# An antibody Fv against a SirA-like protein

The target is a bacterial SirA-like protein domain-containing protein, and the sequence used here may be just one domain of it. Its binding site is mostly helical, with a hydrophobic patch beside a group of charged and polar side chains.

Target sequence: MTQLTADVTLDCTGLACPLPILKLSKAIAGMQPGQIIELIGTDSGSKDDVPAFCQRTNNTLLASREEGGRFIFYVKKGL

Starting antibody Fv: VH: QVQLVQSGAEVKKPGASVKVSCKAFGYTFTDYEIHWVRQAPGQGLEWVGWIMLHIGKTNYAQKFQGRVTMTRDTSISTAYMELSRLRSDDTAVYYCARIPIGKSWMDIWGQGTMVTVSS VL: DIQMTQSPSSVSASVGDRVTIACRASESIEKYLNWYQQRPGKAPQLLIYAASKLHSGVPSRFSGSGSGTDFTLTINSLQPEDFATYYCQQMYTASSTFGGGTKLEIK

Computed backbone of the complex, before any changes:
Amino acid sequence: MTQLTADVTLDCTGLACPLPILKLSKAIAGMQPGQIIELIGTDSGSKDDVPAFCQRTNNTLLASREEGGRFIFYVKKGL
Amino acid sequence: QVQLVQSGAEVKKPGASVKVSCKAFGYTFTDYEIHWVRQAPGQGLEWVGWIMLHIGKTNYAQKFQGRVTMTRDTSISTAYMELSRLRSDDTAVYYCARIPIGKSWMDIWGQGTMVTVSS
Amino acid sequence: DIQMTQSPSSVSASVGDRVTIACRASESIEKYLNWYQQRPGKAPQLLIYAASKLHSGVPSRFSGSGSGTDFTLTINSLQPEDFATYYCQQMYTASSTFGGGTKLEIK
């Protein structure tokens, strides 16, 4: 399993709910189906909000990880 | 005070369209989704669809695809639902309700708008 | 679409009784299940979200439980204001669905 390559990187470091999801949804709206966005944040609420958003909006959460107080998510835009 | 205030009751003939408004007070409008839910007389709740207010993206229940349009005007904090080609089984109370972006529950509901479709 | 089945469709009970209402999903919805109360002539109001979390201002006599496909709303020591219709709702998929409702009537 190799490192995922994102087409878009969205830095939400220091931002709290609802800003990470507001920015994620806006960024995804400008992407093409199948493209991958890397979301970087520090709000622990994103650990619940990002998977829920993906499920309700037909986007795919490919991976997530936690690194040095940061939460990183890879989301693929659905069809 | 946080509230959603809907437009007044409508009486329509089959084949017409109706547009219901939902005005938000007391909070940042674009931090939320607006969902529309209807309830026919004596019946249960039926989800119609939703709009993500900051970007205008919509998602409709399959049953309403092609007949419903959800829009908003962020300058006046108002969401709209328009239902076309009305038929008698569209007679219902239509509610708007908000969901905080990133969450999955409807914490505030409008008072409802009765739409009656009859000949 | 995920079908939500509520049972019973109605129940008669007295003030002070304990009542349980069931909601079953046609496939797993994890914990993305909400409960709403609707008094006659009024809009629904949120009671429980995420299967078991009480909404702000909801009395502690209300509780929710379950995950996956089977969920329960429990009302301990019924009060006169609790006679209403109760709906479950899944918010797991893009197309949300409601249960058919349970009408709670005074015996």
């Amino acid at each position: 399993m190799t490192q995922l390559t994102a087409d878009v990187t969205l830095d939400c470091t220091g931002l709290a709910c609802p800003l990470p999801i507001l920015k994620l949804s806006k960024a995804i709206a400008g992407m093409q189906p199948g493209q991958i966005i890397e979301l970087i944040g520090t709000d622990s609420g994103s650990k619940d909000d990002v998977p829920a958003f993906c499920q309700r909006t037909n986007n795919t959460l490919l991976a997530s990880r936690e690194e040095g107080g940061r939460f990183i998510f890879y989301v693929k835009k659905g069809l | 005070q946080v509230q959603l205030v809907q437009s007044g009751a409508e009486v329509k003939k089959p084949g017409a369209s109706v547009k219901v408004s939902c005005k938000a007070f007391g909070y940042t409008f674009t931090d939320y989704e607006i969902h529309w839910v209807r309830q026919a007389p004596g019946q249960g709740l039926e989800w119609v669809g939703w709009i993500m207010l900051h970007i205008g993206k919509t998602n409709y229940a399959q049953k309403f695809q092609g007949r419903v349009t959800m829009t908003r005007d962020t300058s006046i904090s108002t969401a709209y639902m328009e239902l076309s080609r009305l038929r008698s089984d569209d007679t219902a109370v239509y509610y708007c309700a908000r969901i905080p972006i990133g969450k999955s529950w409807m914490d505030i509901w409008g008072q409802g708008t009765m739409v009656t479709v009859s000949s | 679409d995920i079908q939500m089945t509520q049972s019973p469709s109605s129940v008669s009970a007295s003030v002070g009784d304990r009542v349980t209402i069931a909601c079953r999903a046609s496939e797993s919805i994890e914990k993305y299940l909400n409960w709403y109360q609707q008094r006659p002539g009024k809009a629904p109001q949120l009671l429980i979200y995420a299967a078991s979390k009480l909404h702000s201002g909801v009395p502690s006599r209300f509780s929710g439980s379950g995950s996956g496909t089977d969920f329960t709303l429990t009302i301990n020591s019924l009060q006169p204001e609790d006679f209403a219709t109760y709906y479950c709702q899944q918010m797991y998929t893009a197309s949300s669905t409601f249960g058919g409702g349970t009408k709670l009537e005074i015996k």

One side of the target's site runs from the loop residues Cys17 and Pro18 into a helix bearing Leu19, Ile21, Leu22, Ser25 and Lys26. The other is a helical stretch that includes Asp49, Ala52, Phe53, Gln55, Arg56 and Thr57. Antibody residues are labelled heavy or light and numbered sequentially along each chain.

All structures and binding effects here come from a model's predictions, not from measurements. Each mutant is built on, and compared with, the working design, meaning the best design so far.

## CDR-H3 and CDR-L3

Heavy Lys103→Asn is predicted to be very harmful. The lysine lies against target Asp49 and forms a salt bridge with it, while its backbone hydrogen-bonds to target Arg56. Asparagine is shorter and neutral, so loss of the charge pair is a likely cause, although the mutant cannot be placed on the target with confidence.

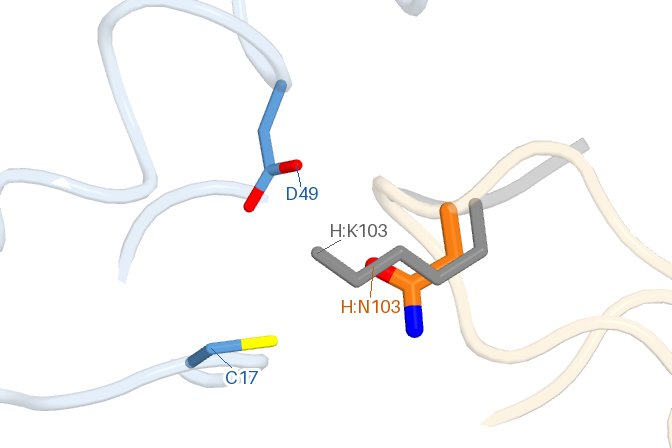
Heavy Lys103→Asn beside target Cys17 and Asp49, with the old side chain gray, the new one orange and target residues blue. Dashes in these pictures mark polar contacts in a single prediction; the text goes by what most predictions agree on, which may be fewer bonds.

Light Tyr92→Thr scores far below the working design. The tyrosine rests against target Gln55, whereas threonine makes a backbone hydrogen bond to it. Heavy Trp50, heavy Met52 and light Tyr32 also lose their packing against target Thr57, Ser25 and Ala52, respectively, suggesting that the ring helps seat the whole antibody.

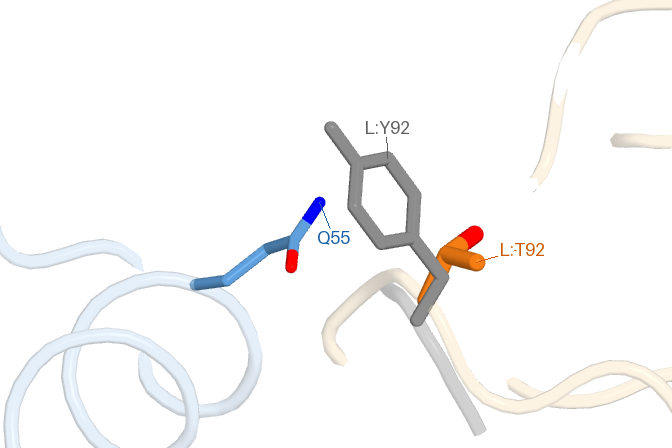
Light Tyr92→Thr beside target Gln55.

Heavy Gly102→Ser is predicted to impair binding. Glycine only grazes target Ile21 and Asp49. Serine presses against them, and heavy Met52 and heavy Ile101 gain contacts too. These gains do not explain the result; perhaps the loop needs glycine's backbone freedom.

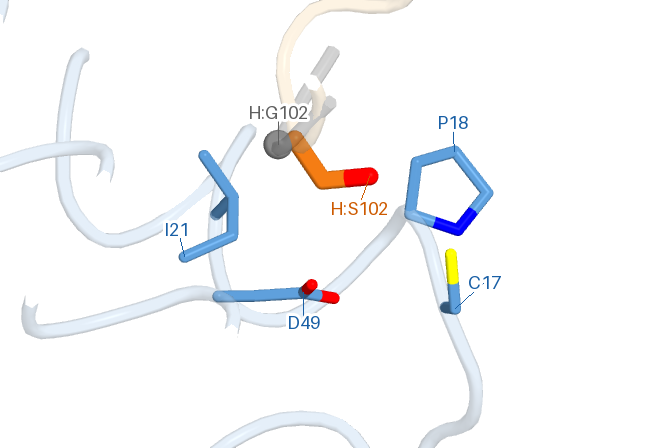
Heavy Gly102→Ser with target Cys17, Pro18, Ile21 and Asp49.

Light Met91→Asp is predicted to impair binding severely. Methionine lies along target Arg56, and aspartate keeps that contact while adding a salt bridge. However, heavy Trp50 and heavy Met52 lose their packing, and heavy His54 loses its hydrogen bond to the backbone of target Leu22. The new charge pair seems to come at the expense of the wider fit.

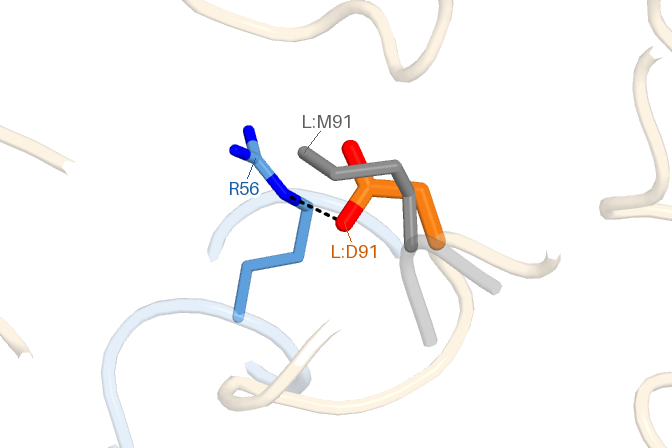
Light Met91→Asp beside target Arg56.

## CDR-H1, CDR-H2 and the light-chain loops

Heavy Asp31→Gln + light Met91→Tyr scores far below the working design. Glutamine keeps the aspartate's contact with target Pro18 and reaches target Leu22, but tyrosine scarcely meets target Arg56. Poorer packing against that arginine may be responsible, though the two mutations cannot be separated.

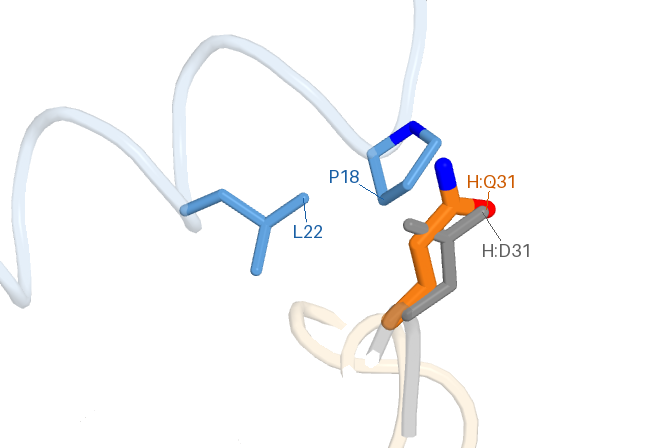
Heavy Asp31→Gln with target Pro18 and Leu22.

Light Tyr32→Leu + light Met91→Trp is predicted to be harmful. Leucine gives up the tyrosine's contact with target Ala52 and only brushes target Arg56. Tryptophan lies against that arginine and adds a backbone hydrogen bond, but the salt bridge from heavy Glu33 to the same arginine disappears. Either loss could outweigh the gain.

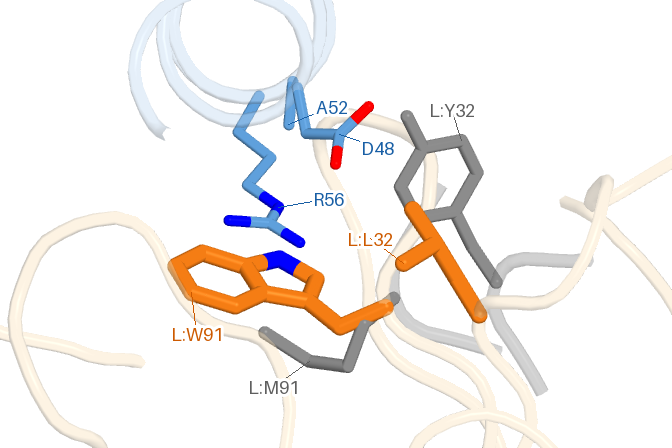
Light Tyr32→Leu + light Met91→Trp with target Asp48, Ala52 and Arg56.

Heavy Met52→Thr is predicted to be very harmful. Methionine reaches target Ser25, while the short, branched threonine finds no lasting partner. Heavy Trp50 leaves target Thr57 and heavy His54 loses its bond to target Leu22, although light Tyr92 gains a backbone hydrogen bond to target Gln55. The methionine probably supports its CDR-H2 neighbours.

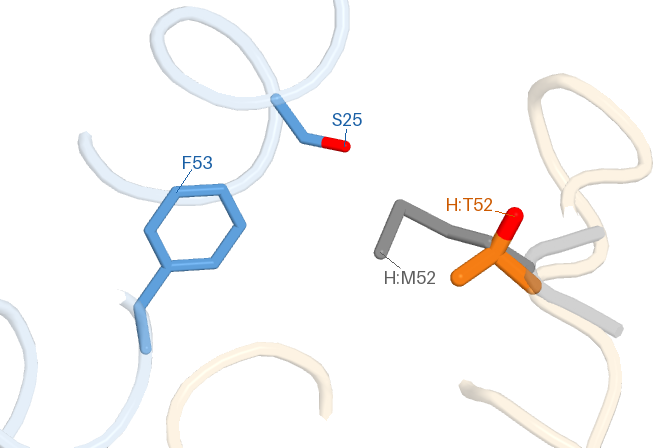
Heavy Met52→Thr with target Ser25 and Phe53.

Heavy Asp31→Tyr + light Lys31→Ser is predicted to improve binding, and both mutations enter the working design. Where aspartate meets only target Pro18, tyrosine also covers target Leu19 and Leu22. An aromatic ring suits this hydrophobic patch better than a carboxylate does. Light position 31 has no stable contact before or after, so tyrosine is the likelier contributor, but neither mutation is tested alone.

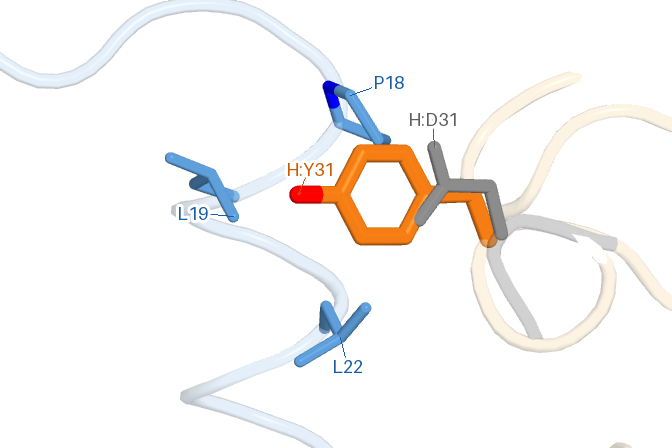
Heavy Asp31→Tyr with target Pro18, Leu19 and Leu22.

Heavy Leu53→Ala is predicted to be harmless but brings no gain, so leucine stays. Neither side chain engages the target consistently, which may explain the tolerance. A new contact between heavy Met52 and target Phe53 makes no evident difference.

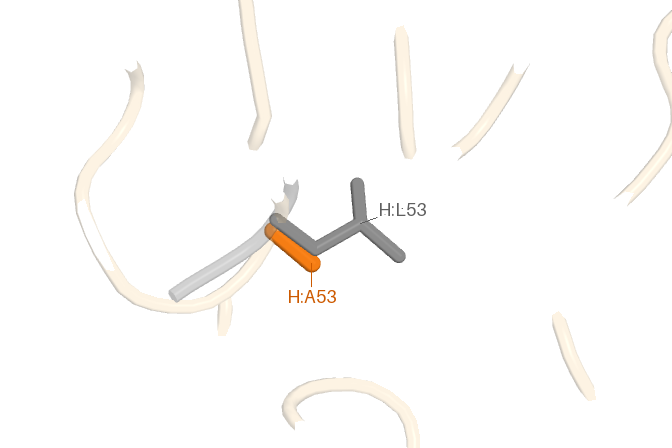
Heavy Leu53→Ala, with no target residue near enough to draw.

## Around target Pro18 and Arg56

Heavy Gly102→His scores below the working design. Where glycine only skims the surface, histidine contacts target Cys17, Pro18, Ile21 and Asp49. Heavy Ile101 and light Ala94 also gain backbone hydrogen bonds to target Arg56. As with serine, added contact accompanies a poorer prediction, consistent with a loop shape that favors glycine.

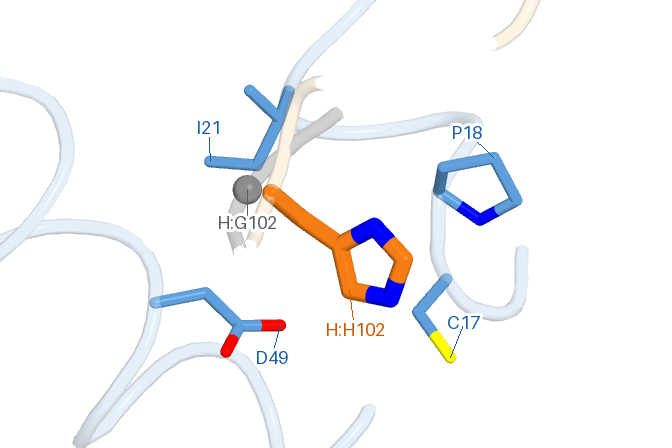
Heavy Gly102→His with target Cys17, Pro18, Ile21 and Asp49.

Heavy Tyr31→Trp scores about level with the working design, which keeps tyrosine. Both rings cover target Pro18, Leu19 and Leu22, so the patch appears to accept either aromatic face without rewarding the larger one.

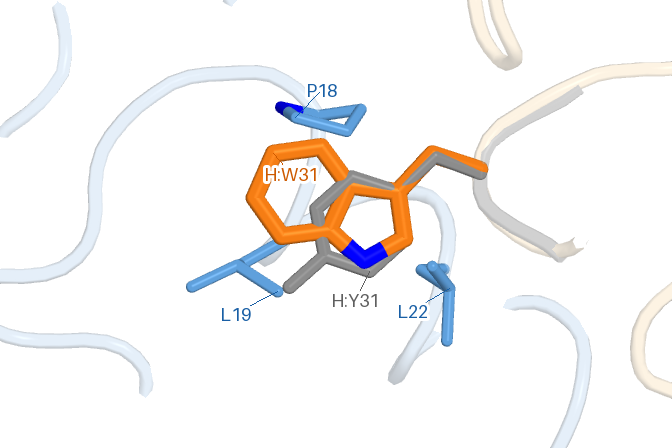
Heavy Tyr31→Trp with target Pro18, Leu19 and Leu22.

Heavy Glu33→Asp + light Thr93→Asn is predicted to impair binding. Aspartate keeps the charge but is one methylene shorter, and the salt bridge to target Arg56 is lost. Heavy His54 also loses its bond to target Leu22. Light position 93 stays at the fringe of target Gln55 and Arg56, making the acid's shorter reach the more plausible, though unproven, cause.

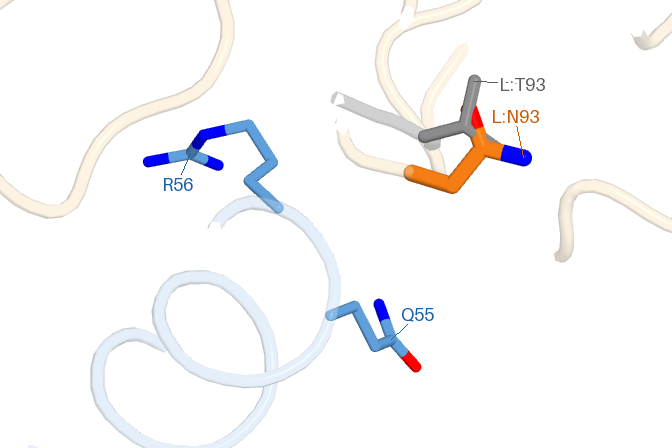
Light Thr93→Asn with target Gln55 and Arg56.

Heavy Ile99→Val is predicted to be helpful and is carried forward. Isoleucine has no persistent target contact, and the smaller valine only brushes target Arg56. The contacts do not account for the gain, which might reflect how CDR-H3 settles.

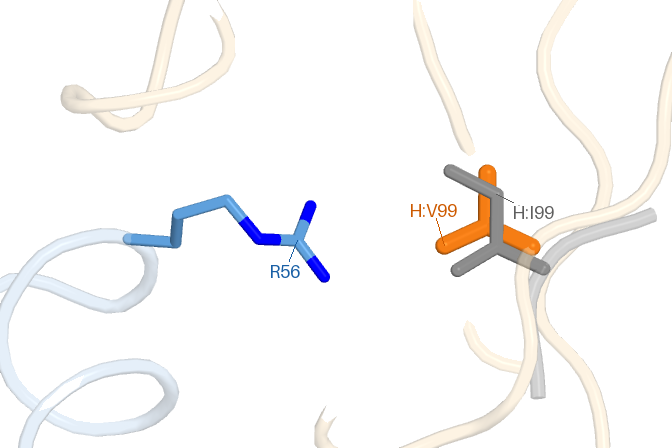
Heavy Ile99→Val beside target Arg56.

## The heavy-chain loops across the site

Heavy Tyr31→Lys + heavy Met52→Phe scores far below the working design. Lysine keeps contact with target Pro18 but leaves target Leu19 and Leu22. Phenylalanine retains target Ser25 and adds target Phe53 and Thr57. Uncovering the hydrophobic patch, replacing a flexible chain with a rigid ring, or both could be costly.

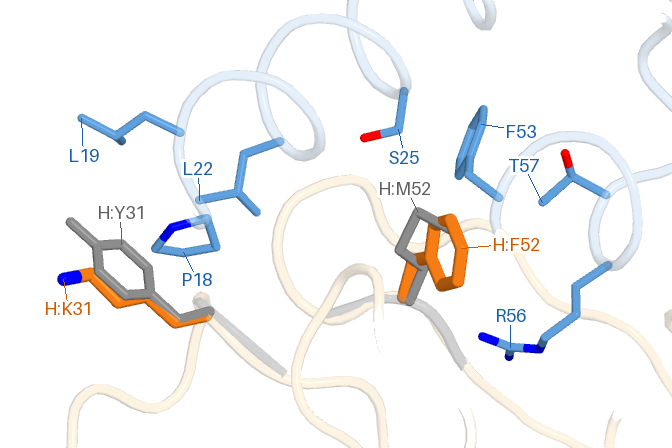
Heavy Tyr31→Lys + heavy Met52→Phe with target Pro18, Leu19, Leu22, Ser25, Phe53 and Thr57.

Heavy Met52→Asp + heavy Ser104→Ile is predicted to be strongly harmful. Aspartate hydrogen-bonds to target Ser25, but heavy His54 loses its bonds to target Ser25 and Leu22, and heavy Trp50 leaves target Thr57. Isoleucine, like serine, hardly reaches target Ala52 and Arg56. Suspicion therefore falls on placing a charge where methionine had packed.

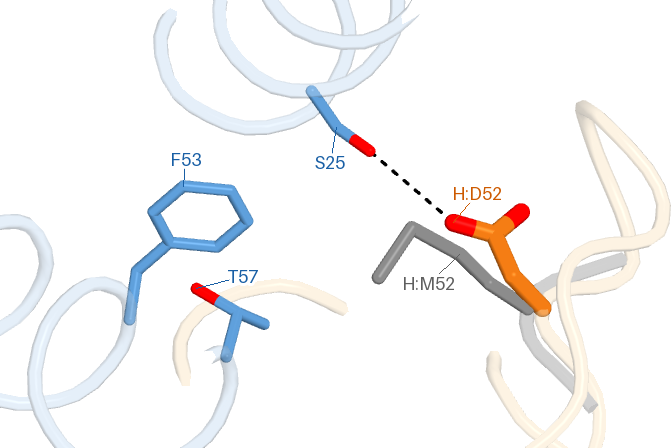
Heavy Met52→Asp with target Ser25, Phe53 and Thr57.

Heavy Ser104→Asn is predicted to be harmless, with no advantage, and is not kept. Asparagine turns a glancing contact with target Arg56 into a hydrogen bond. Such a bond may do little more than replace one with water.

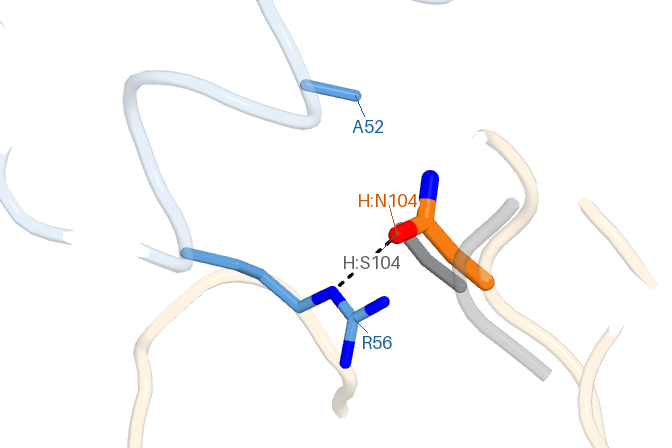
Heavy Ser104→Asn with target Ala52 and Arg56.

Heavy Pro100→Leu scores above the working design and is adopted. Proline makes no lasting contact, whereas leucine reaches target Pro18, which heavy Tyr31 also touches. Fuller hydrophobic coverage probably helps, and releasing proline's backbone constraint may contribute.

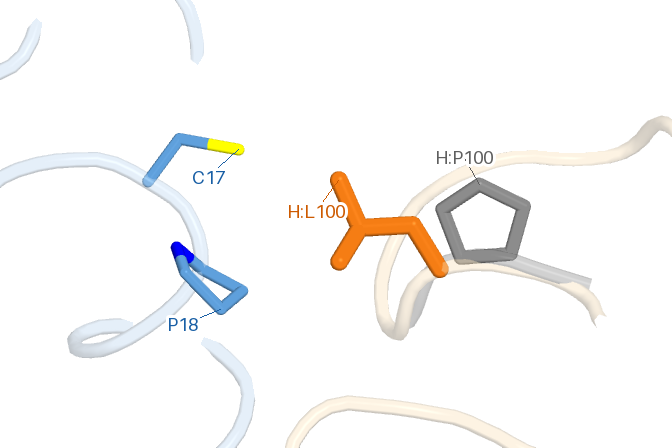
Heavy Pro100→Leu with target Cys17 and Pro18.

Heavy Met52→Asp + heavy Ile55→Trp is predicted to impair binding greatly. Tryptophan preserves the isoleucine's contact with target Lys26, but aspartate fails to hold target Ser25. Although heavy Leu100 gains target Cys17, heavy His54 loses its hydrogen bonds and light Met91 leaves target Arg56. Both mutants with aspartate at heavy position 52 disturb that histidine, which implicates the aspartate without isolating it.

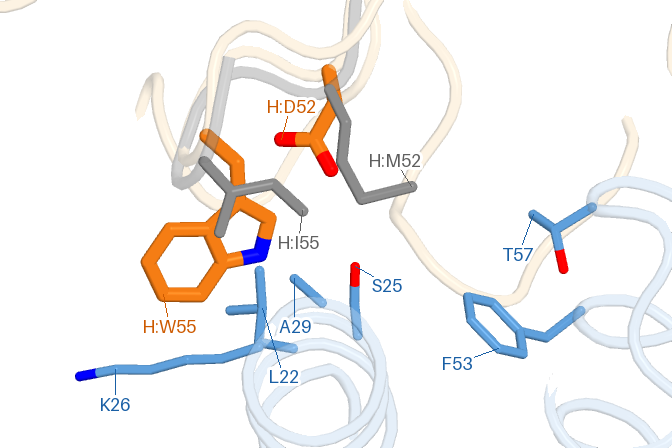
Heavy Met52→Asp + heavy Ile55→Trp with target Leu22, Ser25, Lys26, Ala29, Phe53 and Thr57.

## The whole interface

The best design carries heavy Asp31→Tyr + heavy Ile99→Val + heavy Pro100→Leu + light Lys31→Ser. It scores far above the starting design, and its interface is predicted with confidence.

Final antibody Fv: VH: QVQLVQSGAEVKKPGASVKVSCKAFGYTFTYYEIHWVRQAPGQGLEWVGWIMLHIGKTNYAQKFQGRVTMTRDTSISTAYMELSRLRSDDTAVYYCARVLIGKSWMDIWGQGTMVTVSS VL: DIQMTQSPSSVSASVGDRVTIACRASESIESYLNWYQQRPGKAPQLLIYAASKLHSGVPSRFSGSGSGTDFTLTINSLQPEDFATYYCQQMYTASSTFGGGTKLEIK

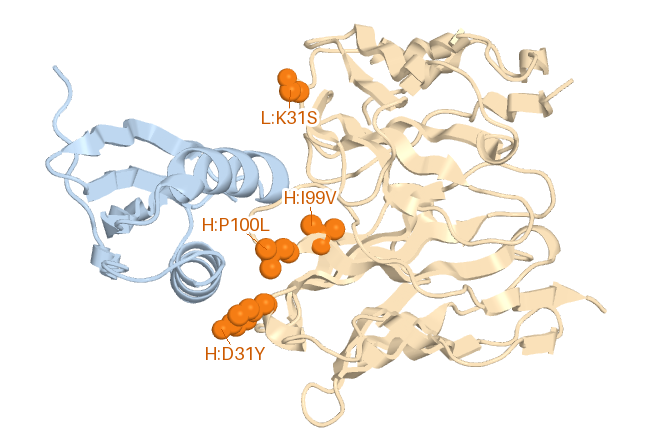
The final complex, with the target pale blue, the antibody pale orange and side chains that differ from the start as orange spheres.

Over target Pro18, Leu19, Ile21 and Leu22, the predictions favor hydrophobic cover: tyrosine or tryptophan at heavy position 31, with aliphatic heavy Leu100 and Ile101. Within CDR-H3 they also prefer heavy Val99 and Gly102, although neither makes much contact.

On the polar side, they favor long, complementary charges, with heavy Lys103 facing target Asp49 and heavy Glu33 facing target Arg56. Flexible light Met91 lies along that arginine, while aromatic light Tyr32 and Tyr92 meet target Ala52 and Gln55. In CDR-H2, they favor heavy Met52 against target Ser25, heavy Trp50 against target Thr57, and heavy His54 hydrogen-bonded to target Leu22 and Ser25.

The predictions argue against shortening the salt-bridging side chains, enlarging heavy Gly102, or putting short polar residues at heavy position 52 or light positions 91 and 92. They give little reason to add a contact if it unsettles those already in place.